Designing a nanobody against an ArsR-type helix-turn-helix protein

The target is an HTH arsR-type domain-containing protein from the Parcubacteria group, possibly just one domain of it.

Target sequence: MQKLEKAFKALANTKRLQIIRFLLKNKGMSVGEIAEEIETSLKSTSKHLLTLYHAEFLEKDRVHGLTLYNLSGNLGDVERMAVNSIQKHKG

Starting nanobody: EVQLVESGGGLVQAGGSLRLSCVASGITLGRFAMAWYRQPPGNERDWVATIEGGETDEADSVKGRFTVSRDNAKNTLYLQMNSLEPEDTATYYCWDSIKKIWGQGTLVTVSS

Backbone model:
Amino acid sequence: MQKLEKAFKALANTKRLQIIRFLLKNKGMSVGEIAEEIETSLKSTSKHLLTLYHAEFLEKDRVHGLTLYNLSGNLGDVERMAVNSIQKHKG
Amino acid sequence: EVQLVESGGGLVQAGGSLRLSCVASGITLGRFAMAWYRQPPGNERDWVATIEGGETDEADSVKGRFTVSRDNAKNTLYLQMNSLEPEDTATYYCWDSIKKIWGQGTLVTVSS
């Protein structure tokens, strides 16, 4: 139940839903690129990304000194269902 | 218009030091990652160093010798290059992670 709660809590934020939707279409995005997309500060964007990362929605890699984020390639059932719902959402 | 202008390159003896500067206009540097790359003659452009926020990272080949820093008040990125070797000879480019633009480059030649 704790893992499930963490997943739903991570999704209970409009900016974090926007991040997931952005990363469905875009691979290997930096904090700066994501911050531009969701129109939020670097600091706030970093916090959102770490929240999603710790809830196992995201992977991160360090490439040429940049931290790059992707949707996890190994989503659990609940996380996959949530991502699919975000992908299908109109608006 | 966003522009990056590098300067400080030149000819230097092996073991010497140089400091490169990259002045940005049309963008505020203190928010986003910036990097130095270099292109040795006849080779591909290689990553050298990155600063993101207050944190830095350097390629293994230059770690301990090169230091990247940023002065947000002057909108300027720096590369301090110490203990230069002939293998460091390259055109050095400044790169911005948001607009994904390059400067014009500044040539560094290290003679043996």
């Amino acid at each position: 139940m704790q893992k499930l709660e963490k997943a739903f809590k991570a999704l209970a934020n409009t900016k974090r839903l926007q991040i997931i939707r952005f990363l469905l279409k875009n691979k290997g995005m930096s904090v700066g690129e994501i911050a531009e997309e969701i129109e939020t500060s670097l600091k706030s964007t970093s916090k959102h990304l770490l929240t999603l990362y710790h809830a196992e929605f995201l992977e991160k890699d360090r490439v040429h000194g940049l931290t790059l984020y992707n949707l996890s390639g190994n989503l659990g059932d609940v996380e996959r269902m949530a991502v699919n719902s975000i992908q299908k959402h109109k608006g | 218009e966003v522009q990056l202008v590098e300067s400080g390159g030149g000819l230097v003896q092996a073991g010497g030091s140089l400091r490169l500067s990259c002045v940005a206009s049309g963008i505020t540097l203190g928010r986003f990652a910036m990097a130095w790359y270099r292109q040795p003659p006849g080779n591909e452009r290689d990553w050298v160093a990155t600063i993101e926020g207050g944190e830095t990272d350097e390629a293994d080949s230059v770690k301990g010798r090169f230091t990247v820093s940023r002065d947000n008040a002057k909108n300027t990125l720096y590369l301090q290059m110490n203990s230069l070797e002939p293998e460091d000879t390259a055109t050095y480019y400044c790169w911005d992670s948001i607009k994904k633009i390059w400067g014009q480059g500044t040539l560094v030649t290290v003679s043996s």

The site spans target helix residues V31, G32, E33, E36, L42 and K43, strand residues R62, L66 and L68, and loop residues S30, H64 and G65. Numbering is sequential along each chain, not by an antibody scheme, and every swap is in the binder. All structures and interface effects described here are computed, not measured.

1. The first candidate is F32Y/S97H/I98L. Binder F32 (CDR1) rests on target G32; in CDR3, S97 grazes target E33 and I98 contacts G32 and E33. The trio is predicted to stabilize the complex and becomes the working design. Y32 lies against target E36, L98 against E33, and H97 hydrogen-bonds to E33 while touching L66. Binder E52 gains contacts with target L66 and the G32 backbone, while W95 leaves L66. Histidine's longer reach may help, though no swap is isolated.

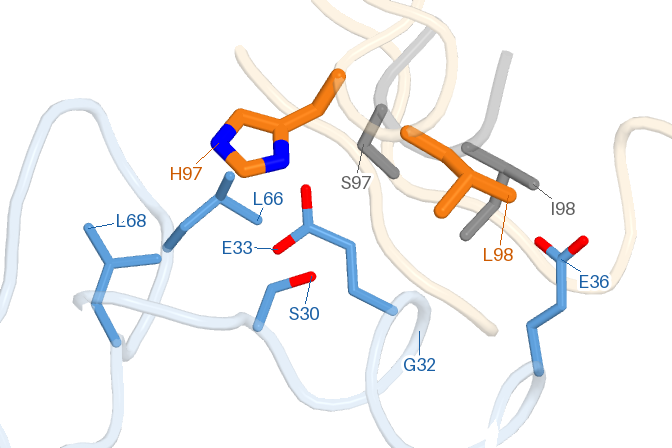
I98L and S97H near target E33 and L66, with old side chains gray, new ones orange and target residues blue. These views use one predicted model apiece and draw its polar contacts as dashes; the description keeps to bonds found in a majority of the models.

2. G54S alters a CDR2 glycine with no lasting target contact. The swap is predicted to be neutral and is not kept. Serine makes no steady contact either.

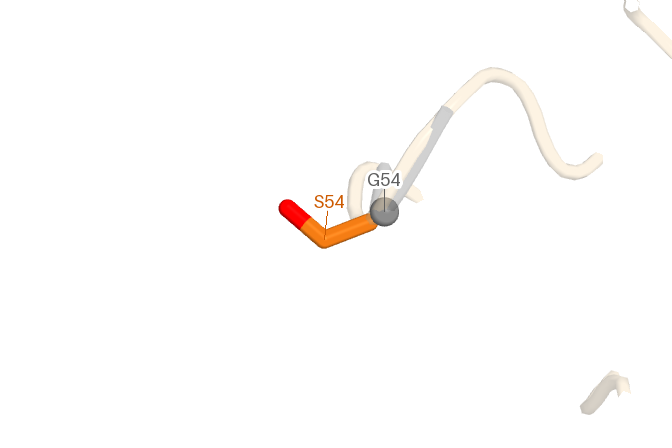
G54S, with no target residue close enough to draw.

3. Next comes G30V/E52W/G53M/H97L. Both glycines brush target L42, E52 hydrogen-bonds to target S30 and the G32 backbone, and H97 bonds to E33. This candidate ranks far worse, with no reliable binding pose. Trading two polar partners for hydrophobic ones while adding bulk may be responsible.

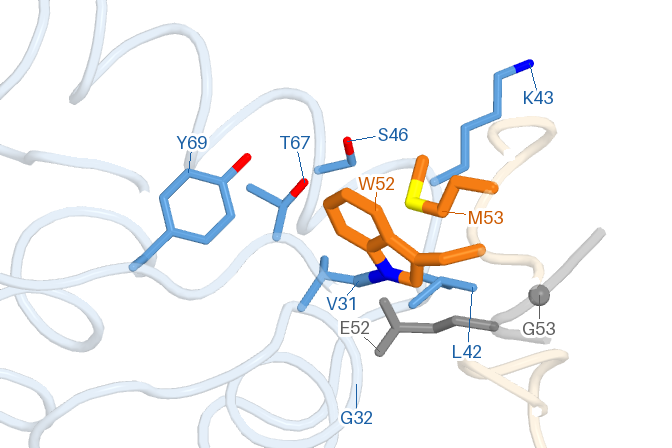
E52W and G53M near target V31, G32, L42 and K43.

4. In Y32S/A33K/D57G, the outgoing residues are Y32 on target E36, A33 on target L66, and CDR2's D57, salt-bridged to target R62. The changes are predicted to be strongly deleterious, and the binder cannot be placed with confidence. A long, charged lysine plausibly suits L66 poorly, but a ring and a carboxylate disappear too.

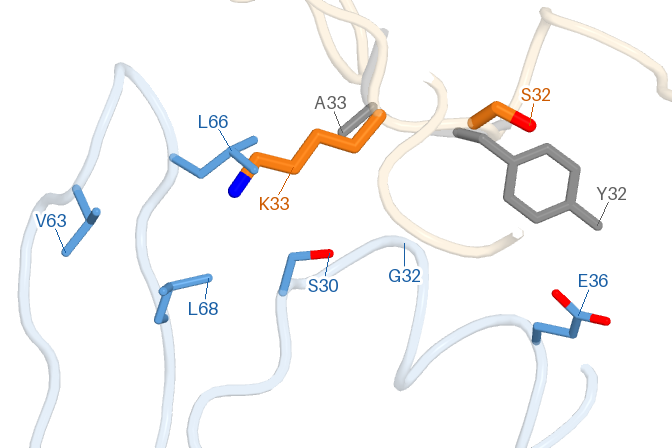
A33K and Y32S, laid onto the earlier pose, near target G32, E36 and L66.

5. Y32H/E52I/D57E/L98R changes the residues contacting target E36, S30/G32, R62 and E33, respectively. Affinity is expected to fall. E57 preserves the salt bridge, H32 and R98 lie against target E33, and H97 gains contacts with target L68 and the G28 backbone. However, I52 only skims the target and binder K100 loses its salt bridge to E33, losses that probably outweigh the gains.

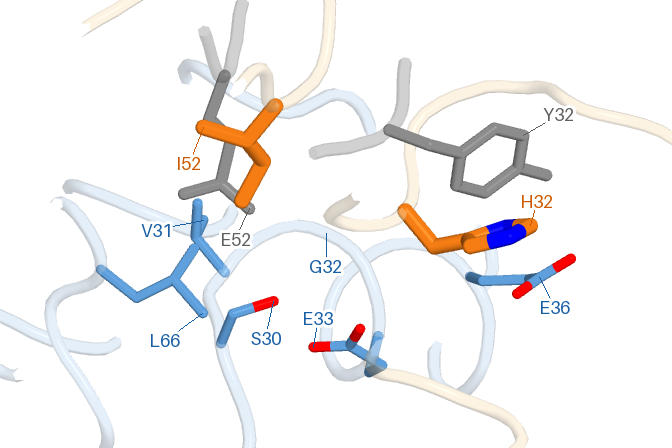
E52I and Y32H near target S30, G32, E33 and E36.

6. With A33M/T50I/G53L/H97L, A33 leaves its place on target L66 and G53 its slight contact with L42, while T50 and H97 give up hydrogen bonds to the target H64 backbone and E33. The candidate underperforms badly in silico, yielding no dependable pose. Crowding around L66 or the loss of polar groups could explain it.

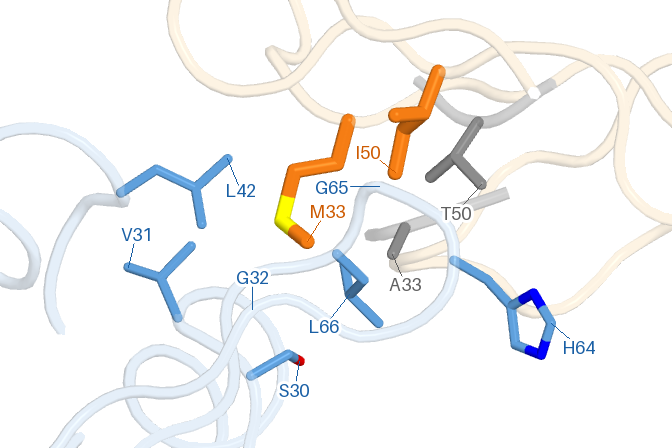
T50I and A33M near target H64, G65 and L66.

7. E52I is now made alone, replacing the glutamate that bonds to target S30 and G32 and touches L66. It is predicted to destabilize the complex severely, and no convincing pose emerges. A branched hydrophobe seems ill-suited to this partly polar spot, although candidate 5 retains a pose with the same swap.

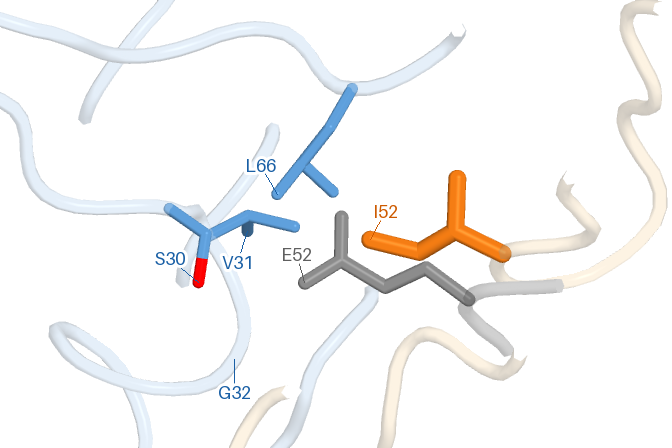
E52I near target S30, V31, G32 and L66.

8. Y32F removes the hydroxyl from the ring lying on target E36. The ranking is essentially unchanged, so tyrosine stays. F32 makes the same contact, suggesting that the ring is enough in this pose.

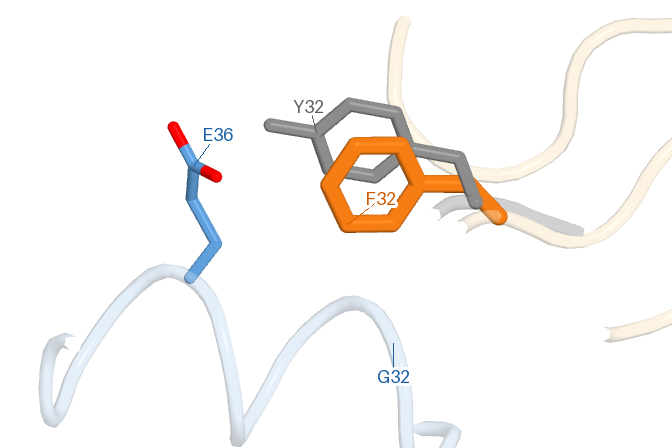
Y32F near target G32 and E36.

9. R31D reverses the charge of a CDR1 arginine that hydrogen-bonds to the backbone of target A35 and T40. The swap is expected to enhance affinity and joins the working design. D31 merely brushes target L42, and binder E52 loses its bond to G32. Meanwhile H97 adds packing against target E33, Y32 settles on G32 and L42, and L98 reaches E36. The benefit may come from this repositioning, since aspartate's own contacts do not explain it.

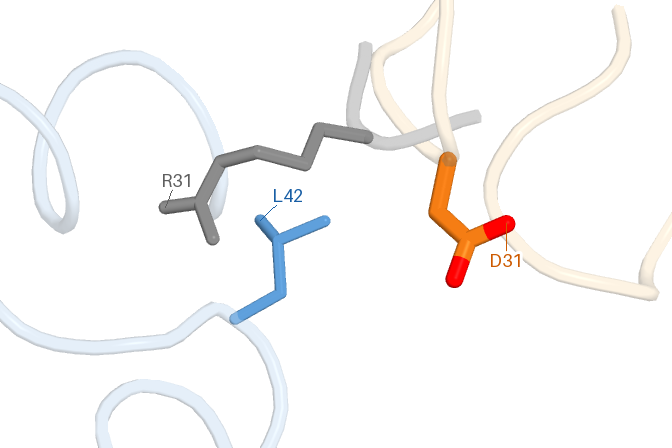
R31D near target L42, with the old binder laid onto the new pose.

10. Y32F/L98F/K99R involves Y32 on target G32 and L42, L98 on target E33 and E36, and K99, which has no steady partner. The result ranks worse. Neither F32 nor R99 holds a contact, F98 barely reaches E33, and H97 loses its hydrogen bond. The larger residue at 98 may disturb CDR3, or the tyrosine hydroxyl may matter more in this pose.

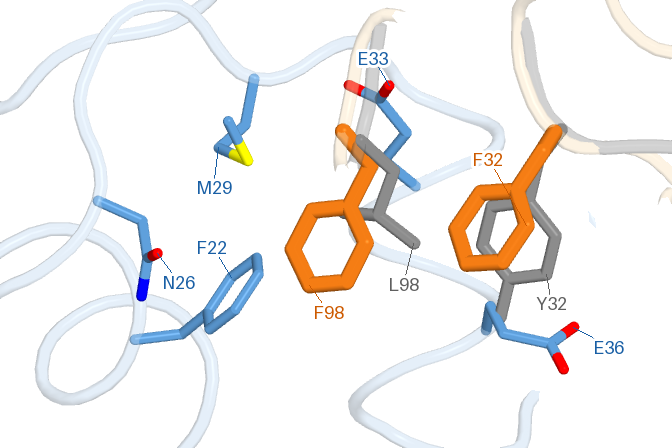
L98F and Y32F near target M29, E33 and E36, with the old binder laid onto the new pose.

11. D57V/L98T/K100W replaces the residues salt-bridged to target R62 and E33, along with the leucine on E33 and E36. A large drop in affinity is predicted, and the pose becomes uncertain. Losing both charge pairs at once is a plausible cause.

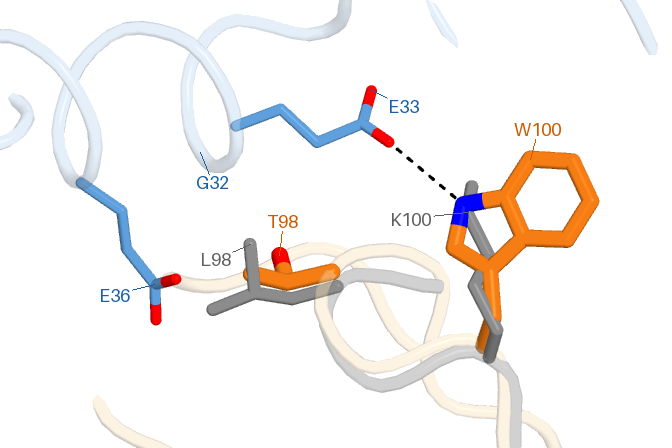
L98T and K100W near target G32, E33 and E36.

12. The residues changed in A33S/D57N/L98G contact target L66, R62 and E33/E36, respectively. This set ranks much worse. N57 still hydrogen-bonds to R62 and adds a bond to the target G65 backbone, but S33 and G98 scarcely touch their partners. The new bond apparently cannot offset the lost packing and charge.

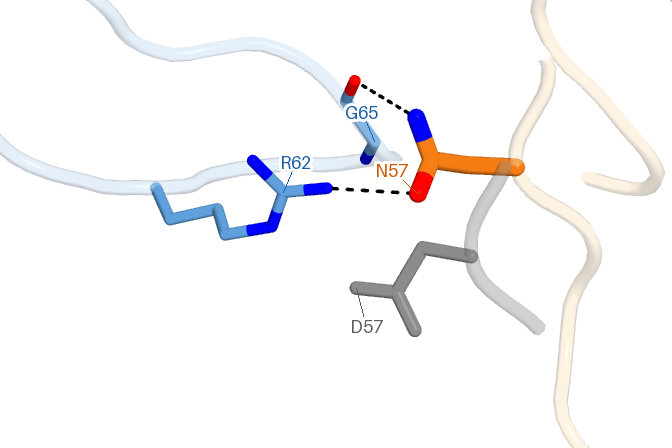
D57N near target R62 and G65.

13. D31S/Y32R/E52I/L98I acts on D31, beside target L42; Y32, on G32 and L42; E52, on L66; and L98, on E33 and E36. The combination is predicted to be highly deleterious, with no trustworthy pose. E52I is a suspect given candidate 7, though the other swaps may contribute.

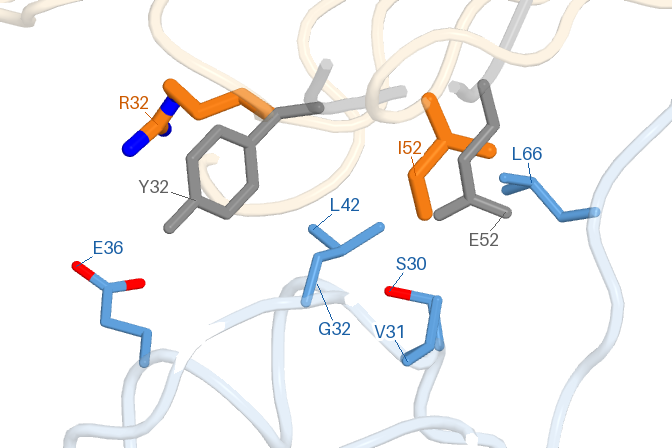
E52I and Y32R near target V31, G32, L42 and L66.

14. T50S/D57Y/H97M changes three polar partners, those of the target H64 backbone, R62 and E33. It is expected to reduce affinity sharply, and no clear pose forms. Methionine cannot reproduce histidine's hydrogen bond, and tyrosine may be too large beside target G65.

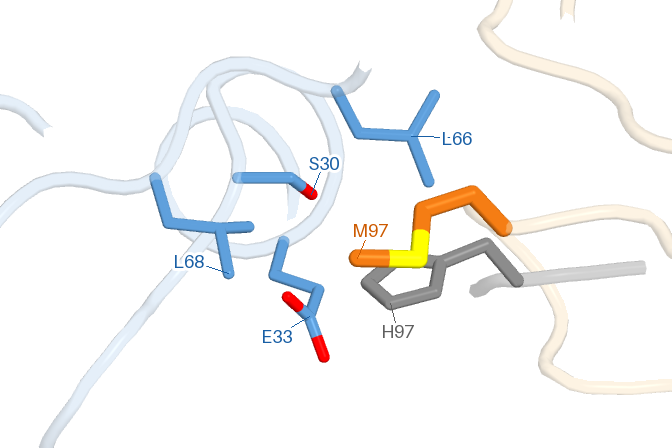
H97M near target S30, E33, L66 and L68.

15. T50V/G53M/G54S/D57S lies wholly in CDR2. T50 bonds to the target H64 backbone, D57 pairs with R62, and neither glycine has a steady contact. The candidate outperforms the working design in silico and replaces it. V50 and S57 rest on target G65 without those polar bonds, S54 stays free, and M53 packs against target L42 and K43. That new packing is the likeliest gain, although it is not isolated and M53 also appears in candidate 3.

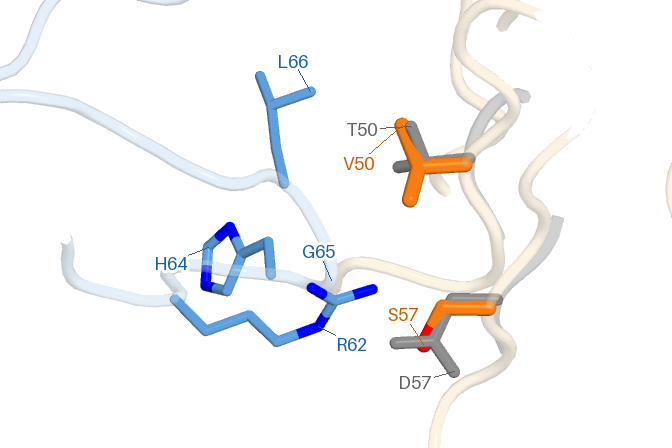
T50V and D57S near target R62, H64, G65 and L66.

16. A33Y/L98E/K100Q alters A33 on target L66, L98 on E33 and E36, and K100, salt-bridged to E33. Strong destabilization is predicted, with no credible pose. Adding an acid and removing a base beside two target glutamates probably causes repulsion, and tyrosine may crowd L66.

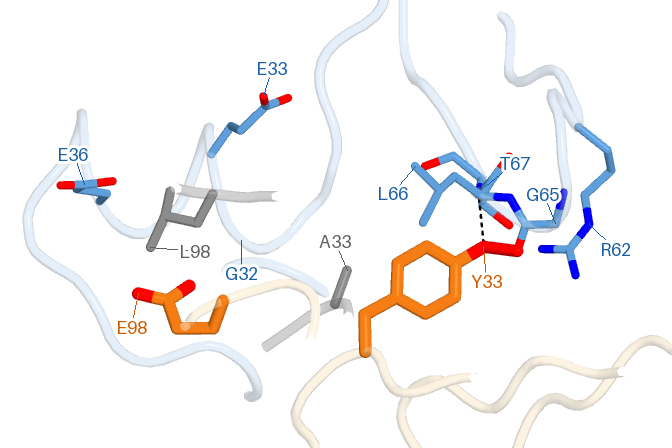
A33Y and L98E near target E33, E36 and L66.

17. V50T/M53G/S57D/H97P reverts V50 and S57, both on target G65, and M53, on L42 and K43; it also replaces the histidine bonded to E33. The candidate ranks worse. The bonds to target H64 and R62 return, and binder E52 bonds to target T67. But G53 loses the methionine's packing, P97 touches only L66, and A33 slips off L66. The restored polar bonds seem not to cover these losses.

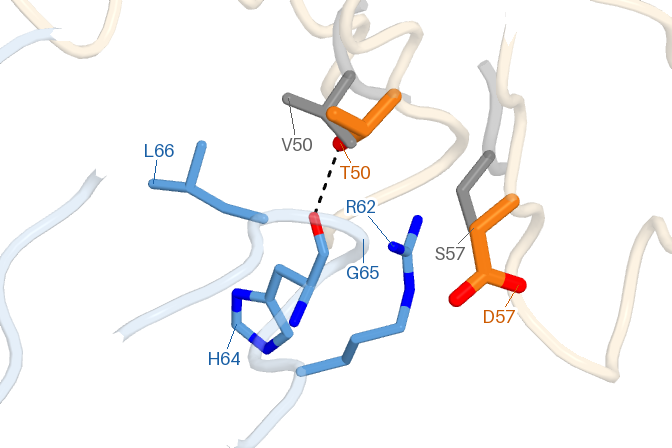
V50T and S57D near target R62, H64, G65 and L66.

The best design is candidate 15, carrying R31D/F32Y/T50V/G53M/G54S/D57S/S97H/I98L. It ranks far better than the start, and its predicted interface is moderately confident.

Final sequence: EVQLVESGGGLVQAGGSLRLSCVASGITLGDYAMAWYRQPPGNERDWVAVIEMSETSEADSVKGRFTVSRDNAKNTLYLQMNSLEPEDTATYYCWDHLKKIWGQGTLVTVSS

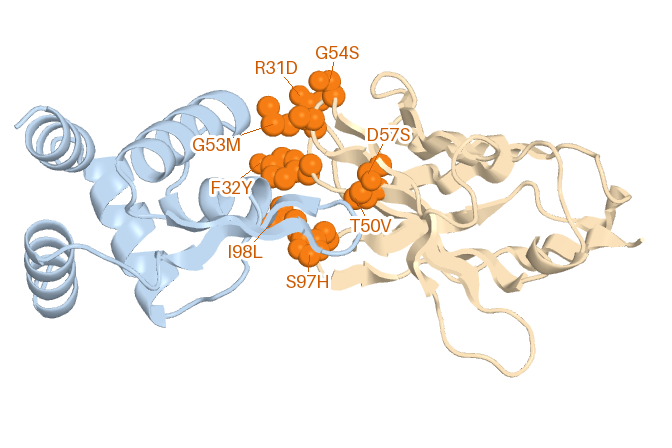
The final complex, with the target pale blue, the binder pale orange and side chains that differ from the start as orange spheres.

At target E33 and E36, the predictions favor a hydrogen-bonding histidine at binder 97, leucine at 98 and a positive charge at 100. Around target G32, L42 and K43, they favor an aromatic ring at 32, methionine at 53, and aspartate over arginine at 31. Target V31 and L66 are met by binder E52, with the small A33 also on L66. Framework Y37 and W47 hydrogen-bond to target H64, and compact residues at 50 and 57 lie on G65. The salt bridge from 57 appears dispensable; in the final design, binder E55 pairs with target R62.

The clearest thing to avoid is isoleucine at 52. Bulk at 33, nonpolar replacements for H97, loss of K100's charge, and glycine or an acid at 98 also accompany poorer predictions, though only in combination with other swaps.